The residue that stands out at this site is Asp48 of the target. It sits on a helix with Asp49 and Asp52, forming a compact patch of negative charge. Around it lie the loop residues Trp46, Tyr60 and Pro63, and the strand residues Thr77 and Ser132 to Asp134. The target is a peptidase C39-like domain protein from an unclassified member of the Queuovirinae, and the binder is a nanobody. Nothing here was tested at the bench: the structures and every effect on binding are a model's predictions.

Numbering simply counts along each chain, so it won't match the usual antibody schemes.

Target: MMQHLMQPTPDSCMATCMGMIVGLSADQAYNEFHERLYYKRDKGEWYDDILDEYKIPYSYGHPRKNTIFGDAIFILTTPSLNMKGGTHAILALSTFEGNIRILDPIRGWPLKKYYVWGEPNLPNEVELTSWSVDLIIPARLEVK

Starting nanobody: EVQLVESGGGLVQAGGSLRLSCVASGITFGNYRLAWYRQPPGNERDWVATIVGNKILYADSVKGRFTVSRDNAKNTLYLQMNSLEPEDTATYYCWDKDFGIWGQGTLVTVSS

Computed backbone of the complex, before any changes:
Amino acid sequence: MMQHLMQPTPDSCMATCMGMIVGLSADQAYNEFHERLYYKRDKGEWYDDILDEYKIPYSYGHPRKNTIFGDAIFILTTPSLNMKGGTHAILALSTFEGNIRILDPIRGWPLKKYYVWGEPNLPNEVELTSWSVDLIIPARLEVK
Amino acid sequence: EVQLVESGGGLVQAGGSLRLSCVASGITFGNYRLAWYRQPPGNERDWVATIVGNKILYADSVKGRFTVSRDNAKNTLYLQMNSLEPEDTATYYCWDKDFGIWGQGTLVTVSS
């Protein structure tokens, strides 16, 4: 079962998403991945470099389609709810039966809004309605 | 059998523009990760820009001046370079992550 991680800094959503996928703690994912994914300074690295290192198979998202379907983990780019004009990385866990659960790394931060699938139940929840698919990672998951 | 061939380099004055092309043979560009790198004379190869899926990423030194695009029907990756500076002088290389291959490079010289 994939464990939700809270991003340790306001700008580490990408590293935290990778931590959830590869099974690291939030702090370990930050230390190993954040500079590589966020600053892009030395080598122009992206998620696929890390997935290759962990030998996790994946496919790239389609540039004009954002369908979430099948037994897979989707890495998504969304509009940021907490930074004007910014983007935010989240995971969608999907099953073939059509169950979808969002793991949003900002969830748990005081006074921050975060995405959910379907109707919001809490004041800080926002329904996910806009996204692009970055990567698709085949996986058999139980989503509740 | 698998090759990337860059073209479009040359001598240009500062403030000028060039468009580089990278044509692939023996493979078909998909949504795979493609990139431009450059190697200034006497220096290491530096990352310039990446295109992957619907994302385009740029090194800070070229943001706003360079534009990457691709035409999958022509199996071609492009780099549009505007507002060129002498510091942009380098051999420019195309890179395909999936096959781990580089082109031979095309030289860009920006004179002041």
């Amino acid at each position: 079962m994939m464990q939700h991680l809270m991003q340790p800094t306001p700008d580490s959503c990408m590293a935290t998403c990778m931590g959830m996928i590869v099974g690291l703690s939030a702090d370990q994912a930050y230390n190993e991945f954040h500079e590589r994914l966020y600053y892009k300074r030395d080598k122009g690295e992206w998620y696929d470099d890390i997935l290759d290192e962990y030998k996790i198979p994946y496919s790239y998202g389609h540039p004009r389609k954002n369908t979430i379907f099948g037994d897979a983990i989707f890495i998504l780019t969304t509009p940021s709810l907490n930074m004007k004009g910014g983007t935010h990385a989240i995971l969608a866990l999907s099953t073939f039966e059509g169950n979808i659960r969002i793991l949003d790394p900002i969830r748990g931060w005081p006074l921050k809004k975060y995405y959910v699938w379907g109707e919001p139940n809490l004041p800080n929840e926002v329904e996910l309605t806009s996204w692009s698919v970055d990567l698709i990672i085949p996986a058999r998951l139980e989503v509740k | 059998e698998v090759q990337l061939v860059e073209s479009g380099g040359g001598l240009v004055q500062a403030g000028g523009s060039l468009r580089l092309s990278c044509v692939a043979s023996g493979i078909t560009f998909g949504n795979y990760r493609l990139a431009w790198y450059r190697q200034p004379p006497g220096n290491e190869r530096d990352w310039v820009a990446t295109i992957v899926g619907n994302k385009i990423l740029y090194a800070d030194s070229v943001k706003g001046r360079f534009t990457v695009s691709r035409d999958n029907a022509k199996n071609t990756l492009y780099l549009q370079m505007n507002s060129l500076e002498p510091e942009d002088t380098a051999t420019y290389y195309c890179w395909d992550k999936d096959f781990g291959i580089w082109g031979q490079g095309t030289l860009v010289t920006v004179s002041s």

In the starting design, binder Arg33 (CDR1) and Lys97 (CDR3) face the acidic patch, while CDR2 covers Trp46, Tyr60, Pro63, Thr77 and Ser132. This design is the first parent; a variant replaces it only if it scores better.

## Variant 1: Y32D and R33I

Y32D plus R33I is expected to hurt badly, so the parent stays. Tyr32 in CDR1 only grazes target Tyr60. Its neighbour Arg33 does much more: it hydrogen-bonds to the backbone of Gly44, touches Asp48 and forms salt bridges with Asp48 and Asp49. The model can't place the variant with confidence, so there are no new contacts to read. A likely reason is charge, since one replacement adds a negative group near an acidic patch and the other removes a positive one. The two effects aren't separated.

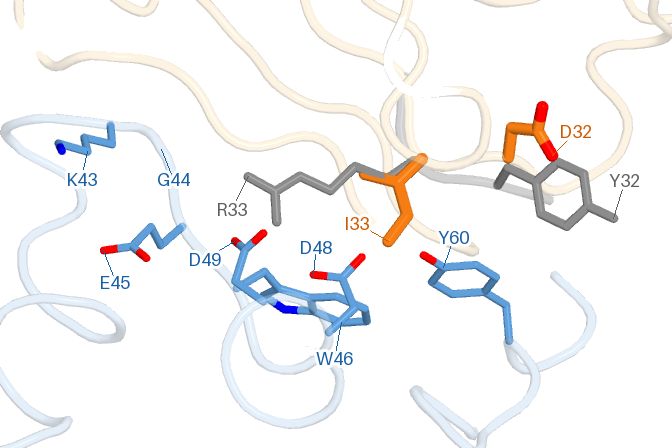
Y32D and R33I laid onto the parent's pose, near Lys43, Gly44, Glu45, Trp46, Asp48, Asp49 and Tyr60; old side chains gray, new ones orange, target residues blue. Throughout, dashed lines are the polar contacts of just the one model drawn; some don't hold up in repeat predictions, and the text doesn't count them.

## Variant 2: K55R

K55R alone is predicted to be harmful, and the parent is kept. Lys55, in CDR2, touches target Thr77 and hydrogen-bonds to it. Arg55 keeps both interactions and adds a salt bridge with Asp134, while binder Asn54 gains a hydrogen bond to the backbone of Pro63. On paper that is a richer interface, so the contacts don't explain the drop.

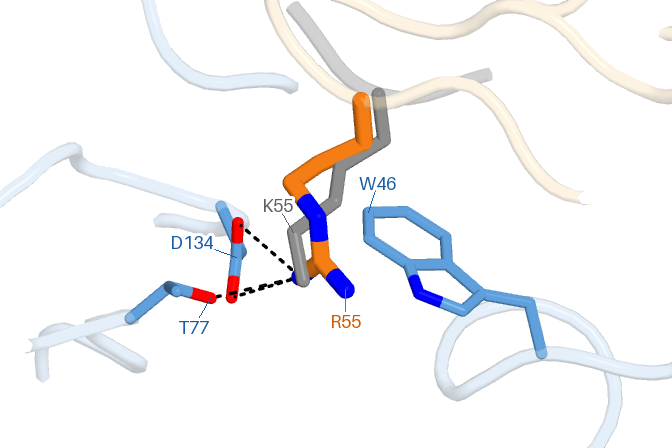
K55R beside target residues Trp46, Thr77 and Asp134.

## Variant 3: N31Q and N54S

With N31Q and N54S together, predicted binding is essentially unchanged, and the parent stays. Asn31 (CDR1) rests against Tyr60 and Pro63; Gln31 rests against His62 and Pro63 instead. In CDR2, Ser54 still touches Pro63 but loses Asn54's hydrogen bond to Ser132. That bond may be worth little, unless Gln31 is compensating for it.

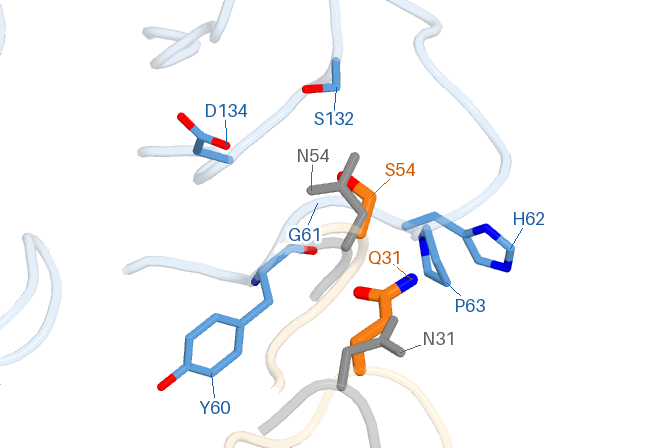
N31Q and N54S near Tyr60, Gly61, His62, Pro63, Ser132 and Asp134.

## Variant 4: R33K and V52P

The pair R33K and V52P is far inferior to the parent by the score, and is dropped. Arg33 holds Gly44, Asp48 and Asp49 as before, and Val52 in CDR2 lies against Trp46 and Tyr60. Neither Lys33 nor Pro52 ends up in a pose the model trusts. Lysine keeps the positive charge, so losing charge can't be the explanation here. Either replacement could be at fault.

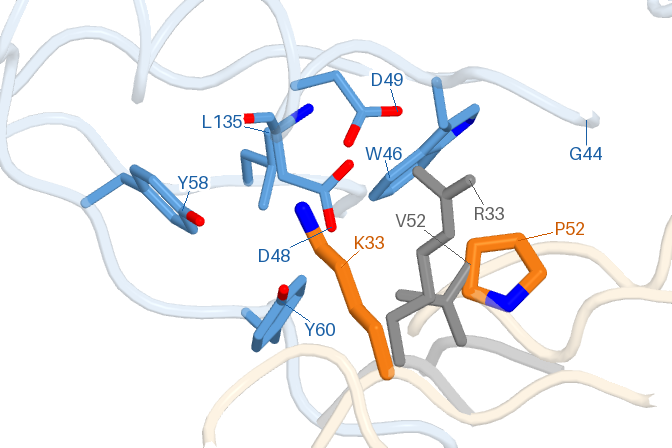
R33K and V52P laid onto the parent's pose, near Gly44, Trp46, Asp48, Asp49, Tyr58, Tyr60 and Leu135.

## Variant 5: Y32L and K55R

Combining Y32L with K55R is expected to hurt severely; the parent carries on. Tyr32 only brushes Tyr60, and Lys55 holds Thr77, yet the variant has no reliable placement at all. K55R alone does milder damage and keeps its pose, so the extra loss points towards Y32L, or towards the combination. Tyr32's slight contact doesn't explain so large an effect.

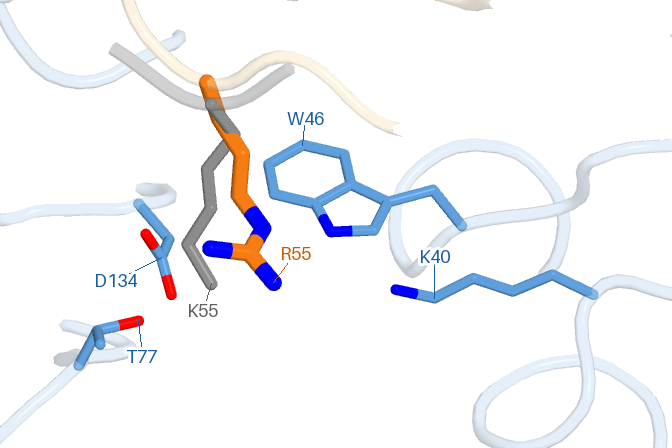
K55R laid onto the parent's pose, near Lys40, Trp46, Thr77 and Asp134.

## Variant 6: R33H and K55P

The modelled interface deteriorates sharply with R33H and K55P, and the parent survives. The parent's Arg33 contacts with the acidic patch and Lys55 contacts with Thr77 can no longer be assigned with confidence. Histidine is mostly uncharged at neutral pH, and proline's side chain can't hydrogen-bond to Thr77, so both sites plausibly suffer. The pair doesn't show which matters more.

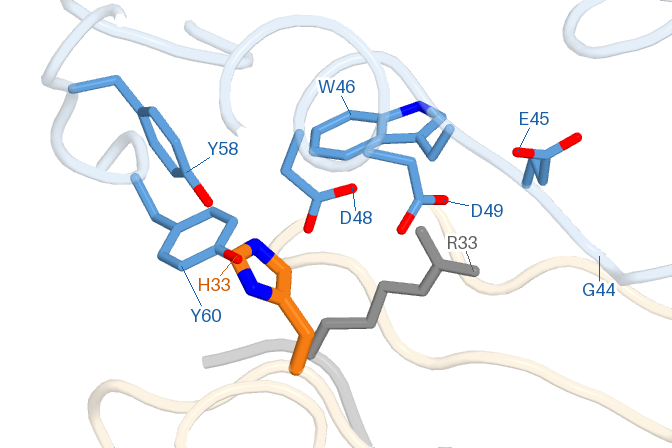
R33H laid onto the parent's pose, near Gly44, Glu45, Trp46, Asp48, Asp49, Tyr58 and Tyr60.

## Variant 7: G53T and K97S

G53T with K97S is predicted to be very harmful, leaving the parent in place. Gly53 in CDR2 lies close to Gly61 and Pro63 without much contact. Lys97 in CDR3 touches Asp48 and forms a salt bridge with Asp52. Serine carries no charge to answer those aspartates, which may be why no dependable pose emerges, though G53T could contribute.

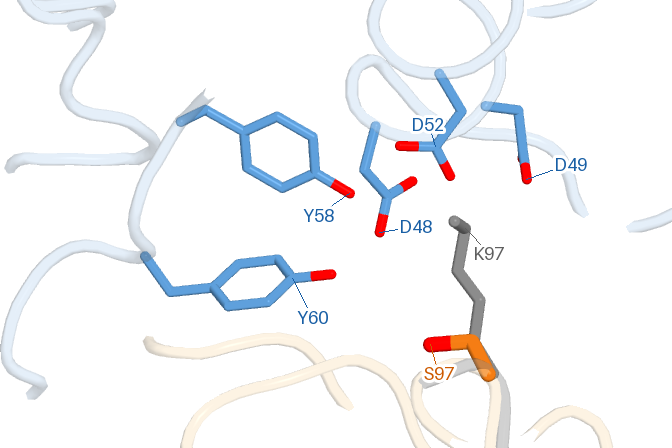
K97S laid onto the parent's pose, near Asp48, Asp49, Asp52, Tyr58 and Tyr60.

## Variant 8: V52I

V52I is predicted to be harmless: it scores level with the parent, which is retained. Ile52 sits against Trp46 and Tyr60 just as Val52 does, and binder Lys55 now also touches Trp46. Both side chains are nonpolar and similar in size, so an even result makes sense.

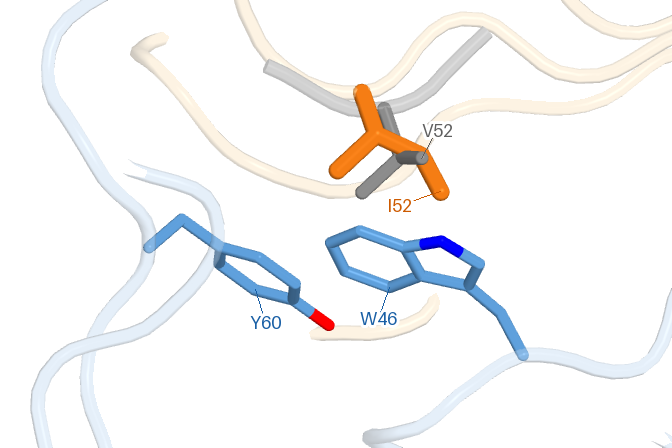
V52I against Trp46 and Tyr60.

## Variant 9: R33Y and K55Y

By the score, R33Y plus K55Y is far inferior, and the parent remains. Two positive side chains become tyrosines, one facing Asp48 and Asp49, the other Thr77. The model finds no pose it can stand behind. Tyrosine can hydrogen-bond but can't supply a positive charge, a plausible handicap beside the acidic patch. Again, the two replacements can't be told apart.

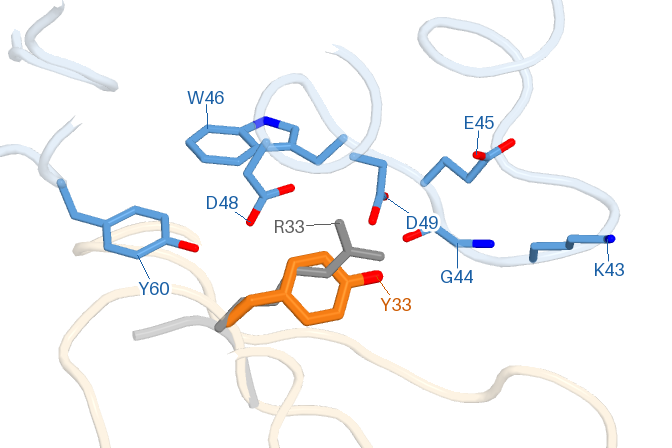
R33Y laid onto the parent's pose, near Lys43, Gly44, Glu45, Trp46, Asp48, Asp49 and Tyr60.

## Variant 10: N54P

Predicted binding is improved by N54P, which becomes the new parent. Asn54 touched Pro63 and hydrogen-bonded to Ser132; Pro54 instead lies against Val133 and Asp134. Elsewhere, binder Asp60 now touches target Arg41, and Lys97 adds a salt bridge with Asp49. As the only replacement, N54P earns the credit. Nonpolar proline probably suits the surface at Val133 better than polar asparagine does.

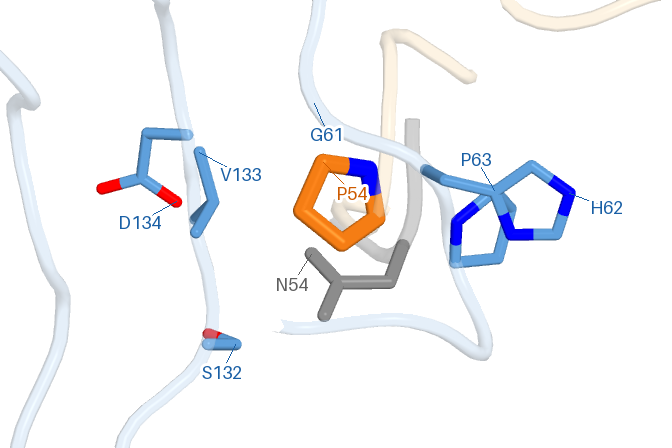
N54P near Gly61, His62, Pro63, Ser132, Val133 and Asp134.

## Variant 11: Y32G and D98E

Y32G and D98E together are expected to help, and this variant is the next parent. Gly32 still just grazes Tyr60, and residue 98 in CDR3 has no steady target contact before or after. Pro54 picks up Pro63 but lets go of Asp134, Leu57 leaves Trp46, and Asp60 leaves Arg41. These shifts don't account for the gain, and it can't be assigned to either replacement.

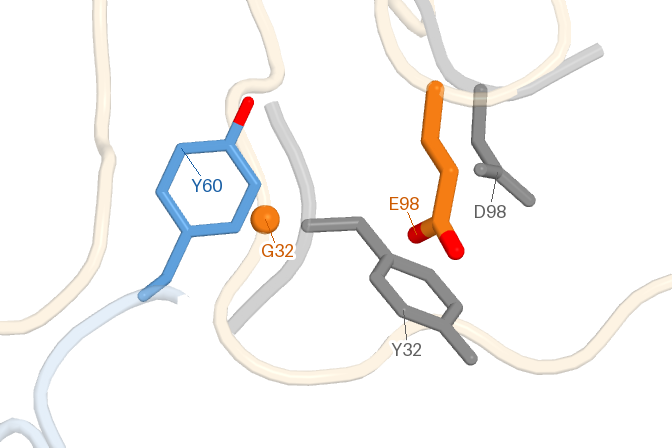
Y32G and D98E, with target Tyr60.

## Variant 12: K55L and K97I

K55L with K97I makes the modelled interface much worse, so the parent holds. In this parent, Lys55 bonds to Thr77 and forms a salt bridge with Asp134, while Lys97 pairs with Asp49 and Asp52. Both lysines become nonpolar, and the pose is no longer credible. Removing positive charge opposite aspartates is the likely problem, at one site or both.

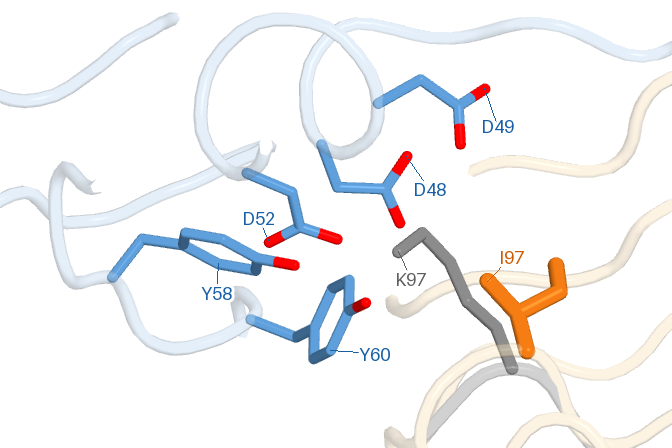
K97I laid onto the parent's pose, near Asp48, Asp49, Asp52, Tyr58 and Tyr60.

## Variant 13: G32Y and P54N

G32Y plus P54N restores two of the original residues and is inferior by the score; the parent stays. Tyr32 now makes real contact with Tyr60. Asn54 keeps Pro63 but gives up Ser132 and Val133, and framework Trp47 loses Asp42. The smaller contact surface at position 54 fits the decline, though G32Y may share the blame.

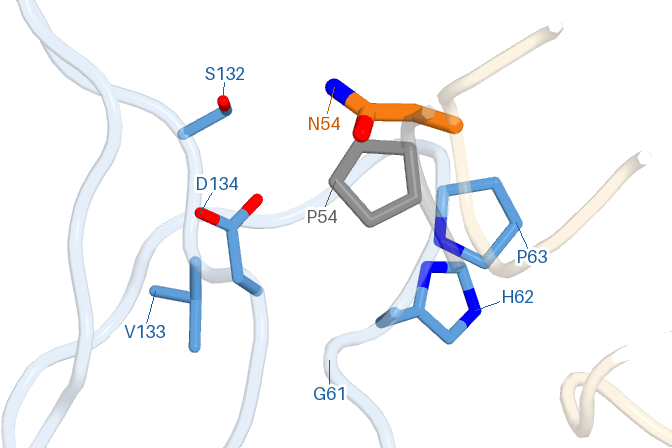
P54N near Gly61, His62, Pro63, Ser132, Val133 and Asp134.

## Variant 14: V52Y and K97N

V52Y and K97N are predicted to be strongly harmful as a pair, and the parent is unchanged. Val52 had rested on Trp46 and Tyr60, and Lys97 had paired with Asp49 and Asp52. No trustworthy pose remains. Asparagine is polar but uncharged, so it can't replace those salt bridges; the much bulkier tyrosine may also fit poorly.

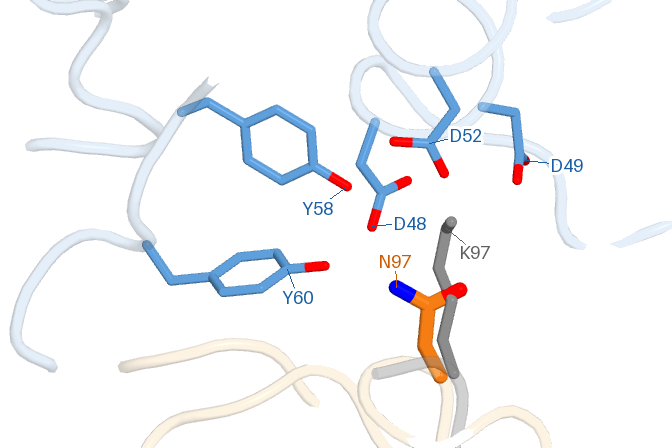
K97N laid onto the parent's pose, near Asp48, Asp49, Asp52, Tyr58 and Tyr60.

## Variant 15: K55R and G100D

The modelled interface improves with K55R and G100D, making this the new parent. Arg55 keeps its hydrogen bond to Thr77 and lies against Asp134, now without a clear salt bridge. Arg33 trades Tyr60 for Trp46, and Pro54 regains Asp134. Residue 100, in CDR3, has no steady target contact either way. K55R was harmful alone in the starting design, so either the changed background or G100D must matter; the contacts don't say which.

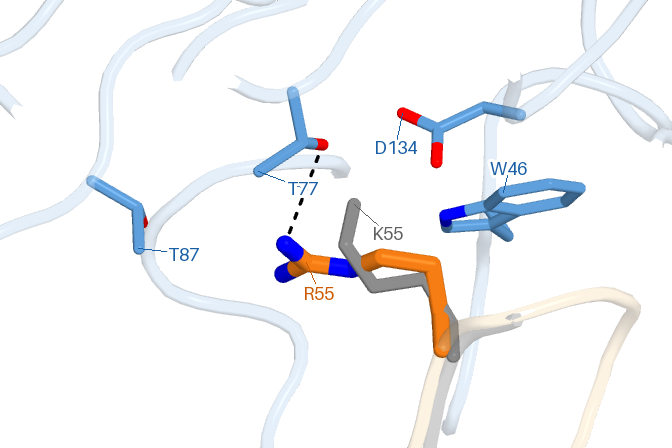
K55R near Trp46, Thr77, Thr87 and Asp134.

## Variant 16: P54N and R55K

Predicted binding is reduced by P54N with R55K, and the parent is kept. Asn54 holds only Pro63, losing Ser132, Val133 and Asp134. Lys55 keeps Thr77 and regains a salt bridge with Asp134, while Arg33 loses Trp46. The reduced contact at position 54 is a reasonable suspect, but the pair leaves R55K's share open.

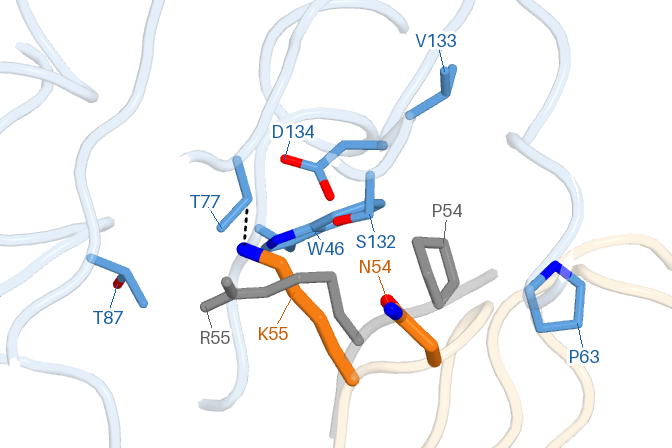
P54N and R55K near Trp46, Pro63, Thr77, Thr87, Ser132, Val133 and Asp134.

## The final design

The parent from variant 15 is the overall best, and is predicted to be far superior to the start. It carries Y32G, N54P, K55R, D98E and G100D.

Final nanobody: EVQLVESGGGLVQAGGSLRLSCVASGITFGNGRLAWYRQPPGNERDWVATIVGPRILYADSVKGRFTVSRDNAKNTLYLQMNSLEPEDTATYYCWDKEFDIWGQGTLVTVSS

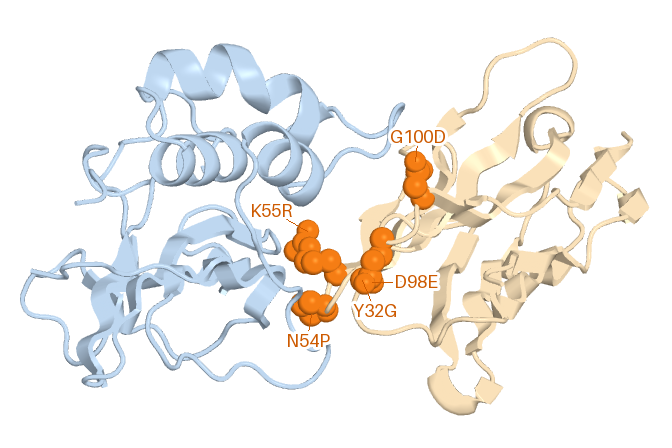
The whole final complex, target pale blue and binder pale orange, with side chains that differ from the start as orange spheres.

## What this target wants from a binder

The predictions favor positive charge opposite Asp48, Asp49 and Asp52. Keep arginine at 33 and lysine at 97: every replacement tried at either position went with a large predicted loss, though always alongside a second edit. Lysine at 33 fared no better, so charge alone may not be enough there.

At 52, use a modest nonpolar side chain against Trp46 and Tyr60. Valine and isoleucine score alike, while proline and tyrosine appear only in failed pairs.

Position 54 favors proline, which helps on its own, and both variants that restore asparagine score worse. Position 55 favors a long, positive side chain that reaches Thr77 and Asp134. Whether arginine beats lysine seems to depend on the rest of the design. Avoid leucine, tyrosine and proline there, with the caution that each was tried only in a pair.

Glycine at 32, glutamate at 98 and aspartate at 100 belong to the best design, but their separate value is unproven. Whether any of these nanobodies really binds is unknown.